# Reshaping a minibinder against shikimate kinase

Our target was shikimate kinase from Lapidilactobacillus.

Target sequence: MAIILIGFMGAGKTTLARTLAQQHRLTFIDTDELLGRQFQTTTGNLFNQVGEEKFRRLEFETLRQTLSTDVPIVATGGGIIESSESRRLLQQAATVFWLNVDYSTCYRRIAADTTRPLVTQSTSDALYQRFCQRESIYRQVATHEITATKKSPRQLAEEIWQLKTS

Starting minibinder: MSEAEKAYEEFVEALKNGADEEELRKMQRKILELAEEEGLDPEEVNYAIYAPPIVYFLKRYGLLQ

Folding the sequences together gives this model.
């Protein structure tokens, strides 16, 4: 029964998954990393190459197949909840953790990521609107909300582990 | 060739020959145990053992070439 991490881009899902795996001598899969390895590119580039519709299909099938394995920890992309099929998979899962990070923190992390040219976007307002839209869906889909404000990855991993094992 | 590499080659061969999911999972757990004993990078091993079944499915359903 996998621990599944959802949350906005820049929330730190992959770092948290890695920390959790290291603390408990477990493995993890980041579904965006898995896709990127298969196509030898970033998922951002893949999205641009194949378009949203095909990307959401690839994303859904990758999630479904990952959850059919016995991998104990799964980190997902920020857009995983955009597909109704992926939302249904997540709602059927027992342990979906929403890593709730405030917008300003996510934005700073996205802006620092040199693979995401935020300078080419017209406004941060569009990104904020996406954050707000997705926030309501993460809340609806998740079984647990983890407030990440002023907590280290180690503290967050401990919190998740206690919730899973209680 | 290390024990983990030998186990991985057996796993790839079993996948090509259509081994069932329970058998594949048993092989994956063995690879993880051997890789840990040998001090191999756990993230690289993790993506190596979980990607092939996923890739096979994506190719079978026309989602990957």
């Amino acid at each position: 029964m996998a621990i599944i991490l959802i949350g906005f881009m820049g929330a730190g899902k992959t770092t948290l998954a890695r920390t959790l795996a290291q603390q408990h001598r477990l493995t993890f899969i980041d579904t965006d990393e898995l896709l990127g390895r298969q196509f030898q590119t970033t998922t951002g580039n893949l999205f641009n190459q194949v378009g949203e519709e095909k990307f959401r299909r690839l994303e859904f099938e990758t999630l479904r197949q990952t959850l059919s394995t016995d991998v104990p920890i799964v980190a997902t992309g920020g857009g995983i909840i955009e597909s109704s099929e992926s939302r249904r998979l997540l709602q059927q899962a027992a342990t979906v953790f929403w890593l709730n990070v405030d917008y300003s923190t996510c934005y700073r992390r996205i802006a620092a990521d040199t693979t995401r040219p935020l300078v080419t976007q017209s406004t941060s307002d569009a990104l904020y609107q996406r954050f707000c839209q997705r926030e309501s869906i993460y809340r609806q889909v998740a079984t647990h909300e983890i407030t990440a404000t002023k907590k280290s990855p180690r503290q967050l991993a401990e919190e998740i582990w206690q919730l899973k094992t209680s | 060739m290390s024990e983990a590499e030998k186990a991985y080659e057996e796993f790839v061969e079993a996948l090509k020959n259509g081994a069932d999911e329970e058998e594949l999972r048993k092989m994956q757990r063995k690879i993880l145990e051997l890789a840990e004993e040998e001090g191999l990078d756990p993230e690289e091993v993790n993506y190596a053992i979980y990607a092939p079944p996923i890739v096979y499915f994506l190719k079978r359903y026309g989602l990957l070439q």

All the structures and binding effects here are model predictions, and experiments might tell a different story.

## Tyrosine in place of Asn46

We begin in the binder's third helix. With tyrosine in place of Asn46, the design was predicted to bind better, and it became the current lead.

The asparagine had rested against a target strand at Thr27 and Ile29, hydrogen bonding to Thr27 and the backbone of Phe28. Tyrosine gave up those bonds but stayed against Thr27 and Ile29 and reached on to Val71 and Pro72. Covering more of this largely nonpolar patch probably outweighed the loss. Elsewhere, the binder's Glu21 formed a salt bridge with the target's Arg64.

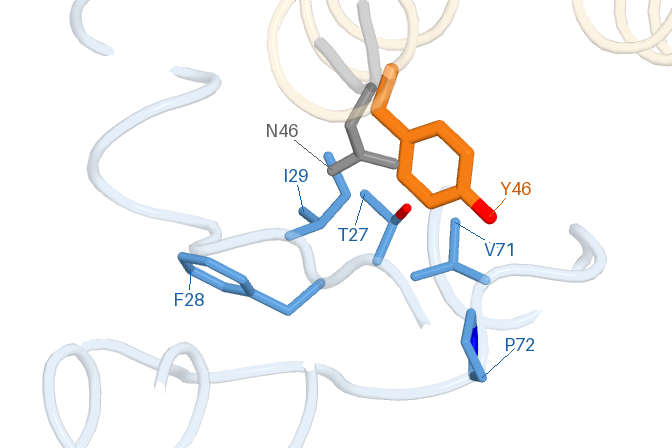
Tyrosine in place of Asn46 beside target Thr27, Phe28, Ile29, Val71 and Pro72, with the old side chain gray, the new one orange and the target's residues blue. Throughout, dashed lines are the polar contacts of just the one model drawn; the discussion ignores those that don't recur across predictions.

## Leucine in place of Tyr50

One helical turn along, leucine in place of Tyr50 brought a large predicted gain and was carried forward.

The ring had lain against the target's Ile29, Leu34, Thr69 and Val71. Leucine kept Leu34 and otherwise faced Gln65 and Thr66, while the binder's Pro53 also settled against Gln65. My reading is that a compact hydrophobic side chain let the binder sit better against the target's helices, even though its Arg29 lost a salt bridge to the target's Asp70.

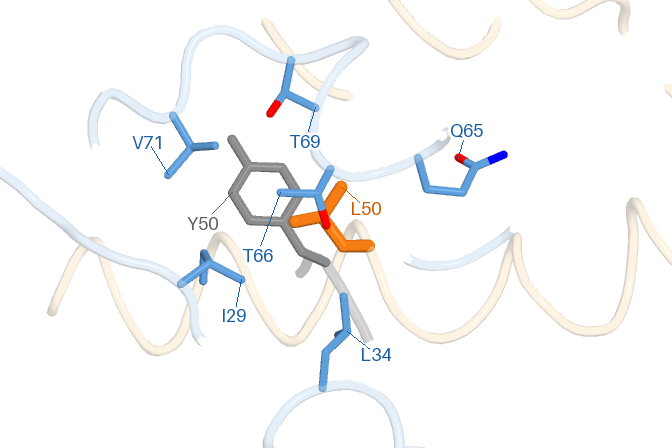
Leucine in place of Tyr50, with target Ile29, Leu34, Gln65, Thr66, Thr69 and Val71.

## Tyrosines in place of Glu21 and Arg25

Now look at the binder's second helix. The variant with tyrosines in place of both Glu21 and Arg25 was predicted to bind far more weakly, and the current lead stood.

Glu21's salt bridge to the target's Arg64 became a simple contact with a ring. Arg25 had hydrogen bonded to the target's Gln65 and Ser68, whereas tyrosine only leaned on Ser68. The lost polar interactions may have mattered more than removing Arg25's positive charge from beside Arg64, but we cannot divide the effect between the replacements.

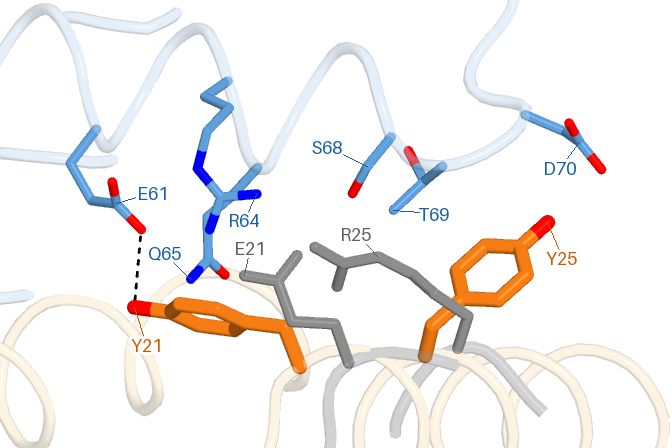
Tyrosines in place of Glu21 and Arg25, with target Glu61, Arg64, Gln65, Ser68, Thr69 and Asp70.

## Tryptophan in place of Leu63

In the binder's tail loop, tryptophan in place of Leu63 was predicted to weaken binding, so leucine stayed.

Leucine had only grazed the target's Arg57, and the larger ring lay against both Lys54 and Arg57. But the binder's Arg25 lost its hydrogen bonds to Gln65 and Ser68, and its Ile54 left Glu61. The extra bulk may have been accommodated at a cost to the fit elsewhere.

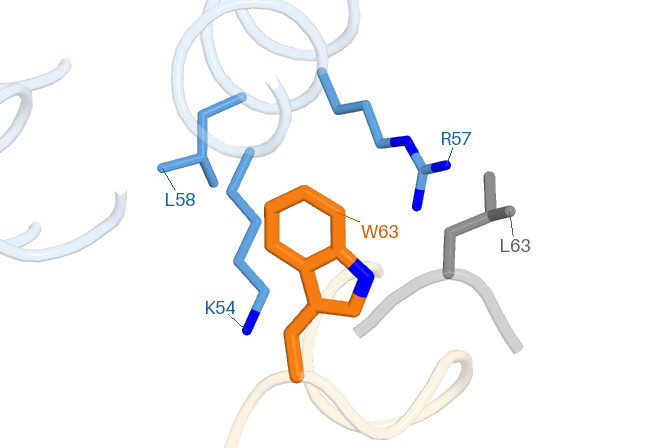
Tryptophan in place of Leu63 near target Lys54, Arg57 and Leu58, with the old binder laid onto the new pose.

## Arginine in place of Glu21

The modelled interaction got much weaker with arginine in place of Glu21, and the replacement was dropped.

Where glutamate had paired with the target's Arg64, two positive charges now sat close together. The neighboring Arg25 on the binder also lost its hydrogen bonds. Because this replacement came alone, it gave us good reason to infer that this spot favors a negative charge.

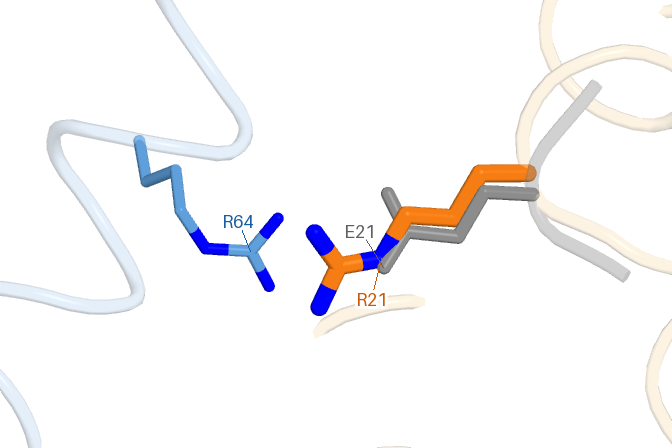
Arginine in place of Glu21, with target Arg64.

## Aspartate in place of Tyr47

Back on the third helix, aspartate in place of Tyr47 produced a large predicted loss and was set aside.

Consider what the tyrosine had been doing: it lay across the target's Ile29, Glu33, Leu34 and Arg37 and hydrogen bonded to the backbone of Asp30. Aspartate offered only a salt bridge to Arg37, and the binder's Glu44 lost its own bridge to that arginine. An exchange of charged partners apparently could not compensate for the missing ring.

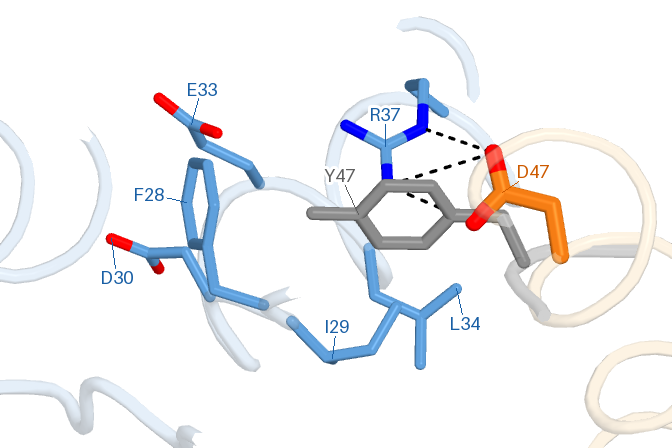
Aspartate in place of Tyr47, with target Phe28, Ile29, Asp30, Glu33, Leu34 and Arg37.

## Aspartate in place of Glu44, phenylalanine in place of Tyr46

This variant combined aspartate in place of Glu44 with phenylalanine in place of Tyr46. It was predicted to bind worse, and neither replacement was kept.

The shorter acid scarcely reached the target's Arg37, which paired with the binder's Glu43 instead. Phenylalanine preserved the ring's contacts with Thr27, Ile29 and Val71 and added Asp70. That makes the shortened acid a tempting explanation, although the missing hydroxyl was never tested separately.

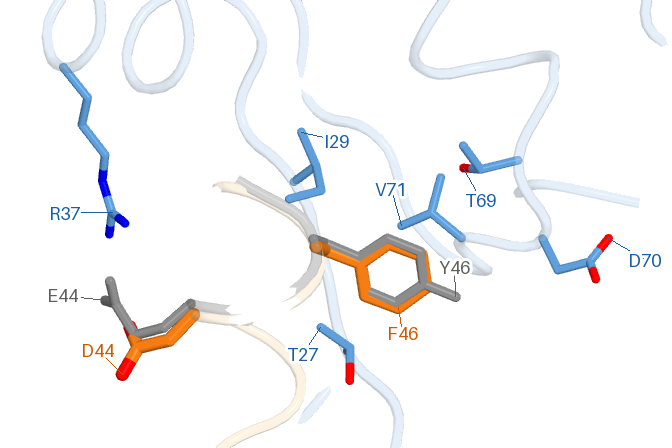
Aspartate in place of Glu44 and phenylalanine in place of Tyr46, with target Thr27, Ile29, Arg37, Thr69, Asp70 and Val71.

## Histidine in place of Pro42

Near the start of the third helix, histidine in place of Pro42 gave a predicted loss, so proline remained.

Both side chains merely brushed the target's Thr27, so the local contacts do not explain the result. Proline often suits the first turn of a helix, and its role may have been structural.

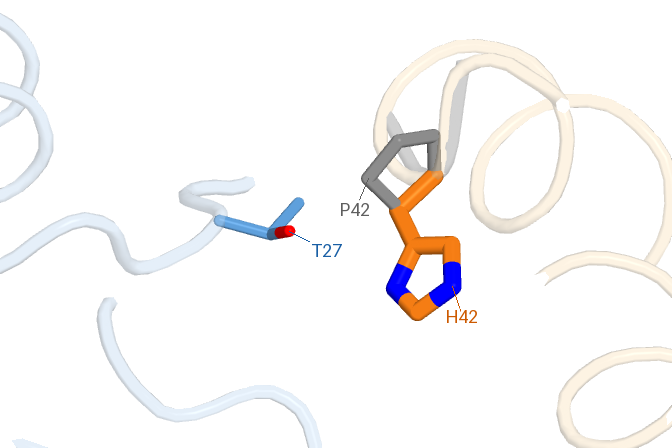
Histidine in place of Pro42, with target Thr27.

## Aspartate in place of Phe57

At the far end of that helix, aspartate in place of Phe57 was predicted to bind more weakly and was not retained.

The ring had rested on the target's Gln65. Aspartate hydrogen bonded to that residue and formed a salt bridge with Arg64, which sounds attractive. However, it also sat near the negatively charged Glu61, and the binder's Arg25 lost its hydrogen bonds. An uncharged ring may suit this mixed surface better.

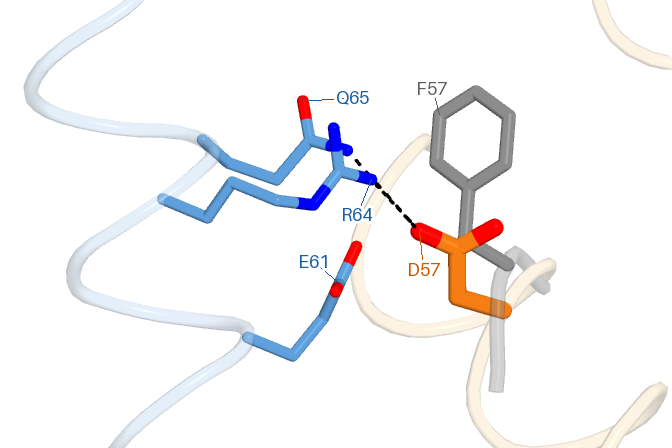
Aspartate in place of Phe57, with target Glu61, Arg64 and Gln65.

## Lysine in place of Glu21, histidine in place of Tyr47

With lysine in place of Glu21 and histidine in place of Tyr47, the modelled interaction got weaker, leaving the current lead unchanged.

Lysine turned the salt bridge with the target's Arg64 into a meeting of like charges. Histidine stayed against Ile29, Leu34 and Arg37 and hydrogen bonded to Arg37, but lost Glu33 and the bond to the Asp30 backbone. Either replacement could have contributed.

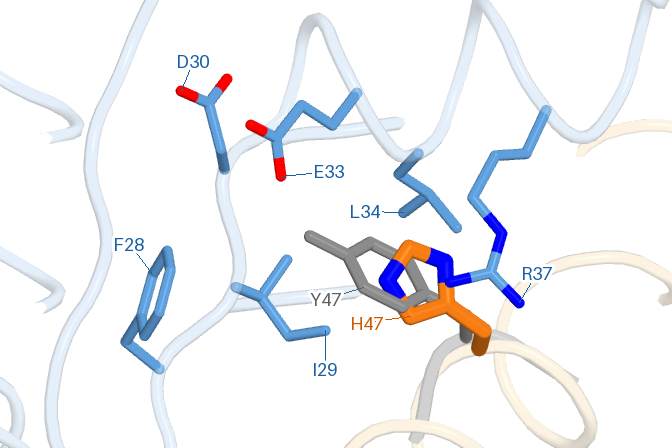
Histidine in place of Tyr47, with target Phe28, Ile29, Asp30, Glu33, Leu34 and Arg37.

## Isoleucine in place of Tyr47

Isoleucine in place of Tyr47 was predicted to bind worse, and tyrosine held its position.

Of the tyrosine's partners on the target, isoleucine touched only Arg37, and the backbone hydrogen bond disappeared. So hydrophobic character alone seemed insufficient. Together with aspartate and histidine, this suggested a site that favors a long ring with a polar tip.

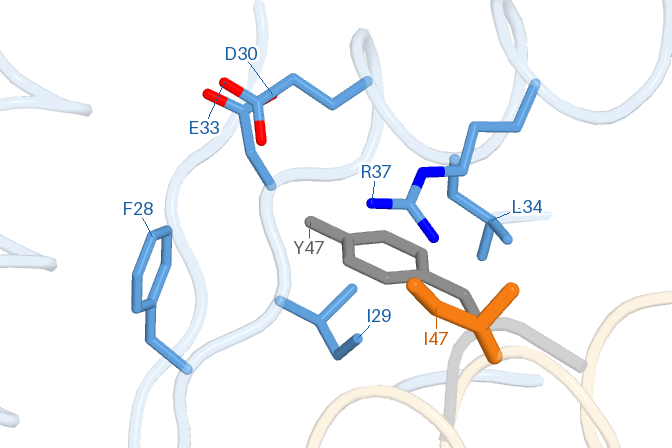
Isoleucine in place of Tyr47, with target Phe28, Ile29, Asp30, Glu33, Leu34 and Arg37.

## Methionine in place of Ala51, alanine in place of Leu58

Here one side chain on the third helix grew and another shrank. Methionine in place of Ala51, together with alanine in place of Leu58, was predicted to strengthen binding, and this variant became the current lead.

Alanine at position 51 had touched the target's Gln38, and the longer, flexible methionine reached Arg37 too. At position 58, the binder traded contacts with the target's own Leu58 and Glu61 for one with Phe39. The binder's Leu63 now nestled against Lys54, Arg57 and Leu58. Filling one space while easing another may have improved the fit, but the credit belongs to the pair.

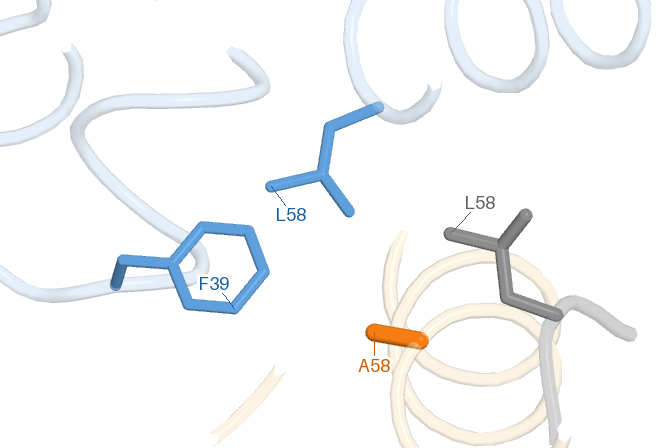
Alanine in place of the binder's Leu58 near target Phe39 and Leu58, with the old binder laid onto the new pose.

## Tyrosine in place of Ile54, histidine in place of Leu63

Tyrosine in place of Ile54, combined with histidine in place of Leu63, was predicted to weaken binding sharply. Both were discarded.

On the third helix, Ile54 had been tucked against the target's Leu34, Thr62 and Gln65, while Leu63 held the tail against Lys54, Arg57 and Leu58. Neither new side chain kept any stable contact with the target. Perhaps the rings fitted poorly where branched aliphatic groups had sat, though we cannot say which mattered more.

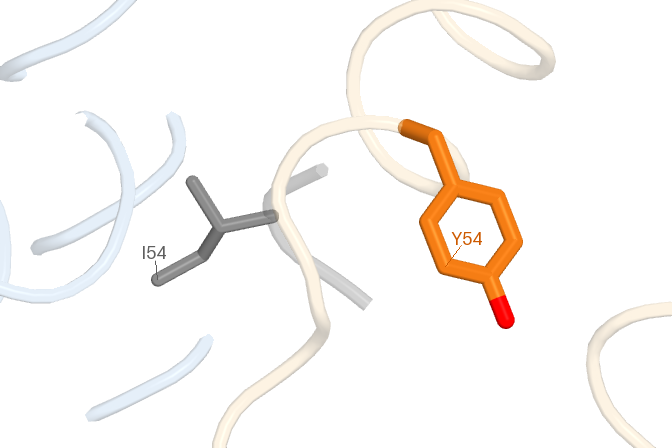
Tyrosine in place of Ile54, with the old binder laid onto the new pose and no target residue close enough to be drawn.

## Tryptophan in place of Leu63, with Met51 and Ala58 present

In this newer background, tryptophan in place of Leu63 was again predicted to bind more weakly, and leucine was retained.

Both side chains touched the target's Lys54, Arg57 and Leu58, and the binder's Phe57 even gained contacts. The contacts therefore leave this loss unexplained, but in both backgrounds the predictions preferred the smaller residue.

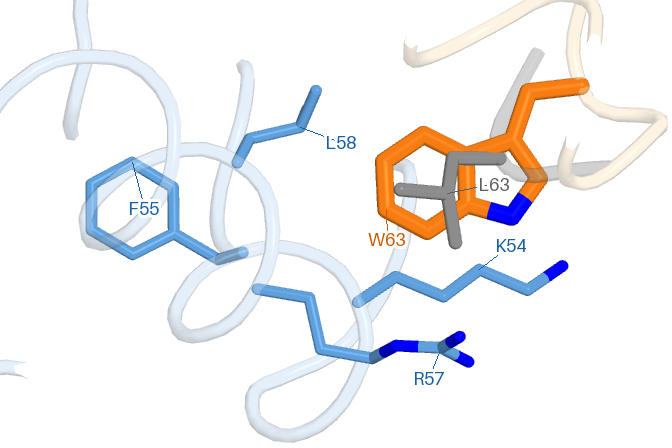
Tryptophan in place of Leu63, with target Lys54, Phe55, Arg57 and Leu58.

## Phenylalanine in place of Gln28, valine in place of Leu64

Phenylalanine in place of Gln28 and valine in place of Leu64 together gave a predicted loss, so the current lead stayed as it was.

On the second helix, the new ring lay against the target's Thr69, which glutamine had hardly reached. In the tail, valine touched Phe39, as leucine had. The binder's Arg25 and Arg29 rearranged their contacts around the target's Ser68 and Asp70, but no clear cause emerged.

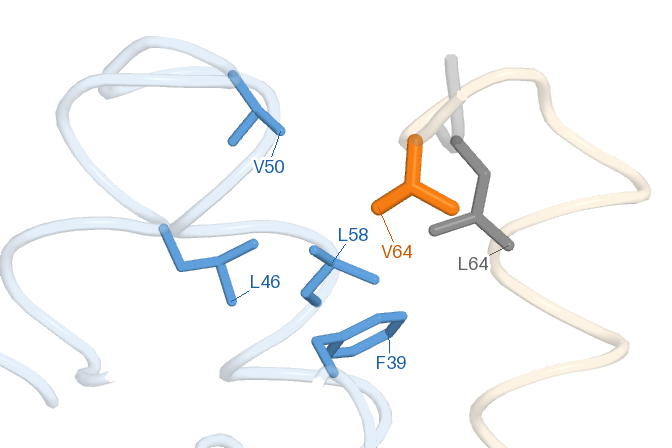
Valine in place of Leu64, with target Phe39, Leu46, Val50 and Leu58.

## Glutamine in place of Glu43, tyrosine in place of Phe57

The variant with glutamine in place of Glu43 and tyrosine in place of Phe57 was predicted to bind more tightly and became the current lead.

Glutamine kept the contact with the target's Thr27 and added a hydrogen bond to the backbone of Phe28. An amide can donate such a bond, which a charged carboxylate cannot. Tyrosine rested on Glu61 just as phenylalanine had. The new bond is a plausible explanation, although neither replacement was tested alone.

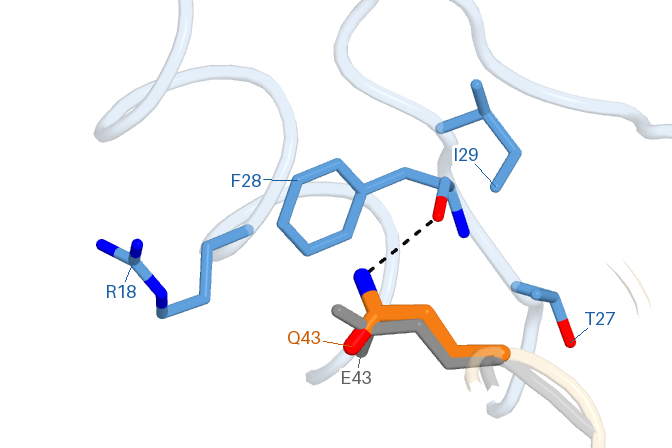
Glutamine in place of Glu43, with target Arg18, Thr27, Phe28 and Ile29.

## What this target wants from a binder

That variant was the best overall, predicted to bind far better than the starting design and with a confidently modelled interface. It carried Gln43, Tyr46, Leu50, Met51, Tyr57 and Ala58.

Final sequence: MSEAEKAYEEFVEALKNGADEEELRKMQRKILELAEEEGLDPQEVYYAILMPPIVYYAKRYGLLQ

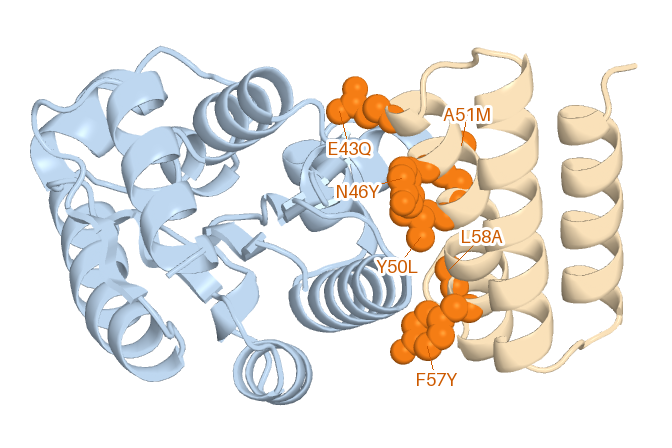
The whole final complex, with the target pale blue, the binder pale orange and the side chains that differ from the start as orange spheres.

So what should you take away? The binder's third helix carried most of the interface. The predictions favored tyrosine at position 46 over the target's Thr27, Ile29 and Val71, tyrosine at 47 reaching the Asp30 backbone, and compact leucine at 50 against Leu34. They also favored two pairs: methionine at 51 with alanine at 58, and glutamine at 43 with tyrosine at 57.

Around that core, the preferred designs kept glutamates at 21 and 44 facing the target's Arg64 and Arg37, proline at 42, and branched hydrophobic side chains at 54, 63 and 64. The evidence for 44, 54 and 64 came only from combined replacements.

The predictions argued against a positive charge at 21, aspartate in place of the rings at 47 or 57, smaller side chains at 47, and tryptophan at 63. On this surface, they favored side chains that fitted their site, and an added contact or salt bridge was often not enough.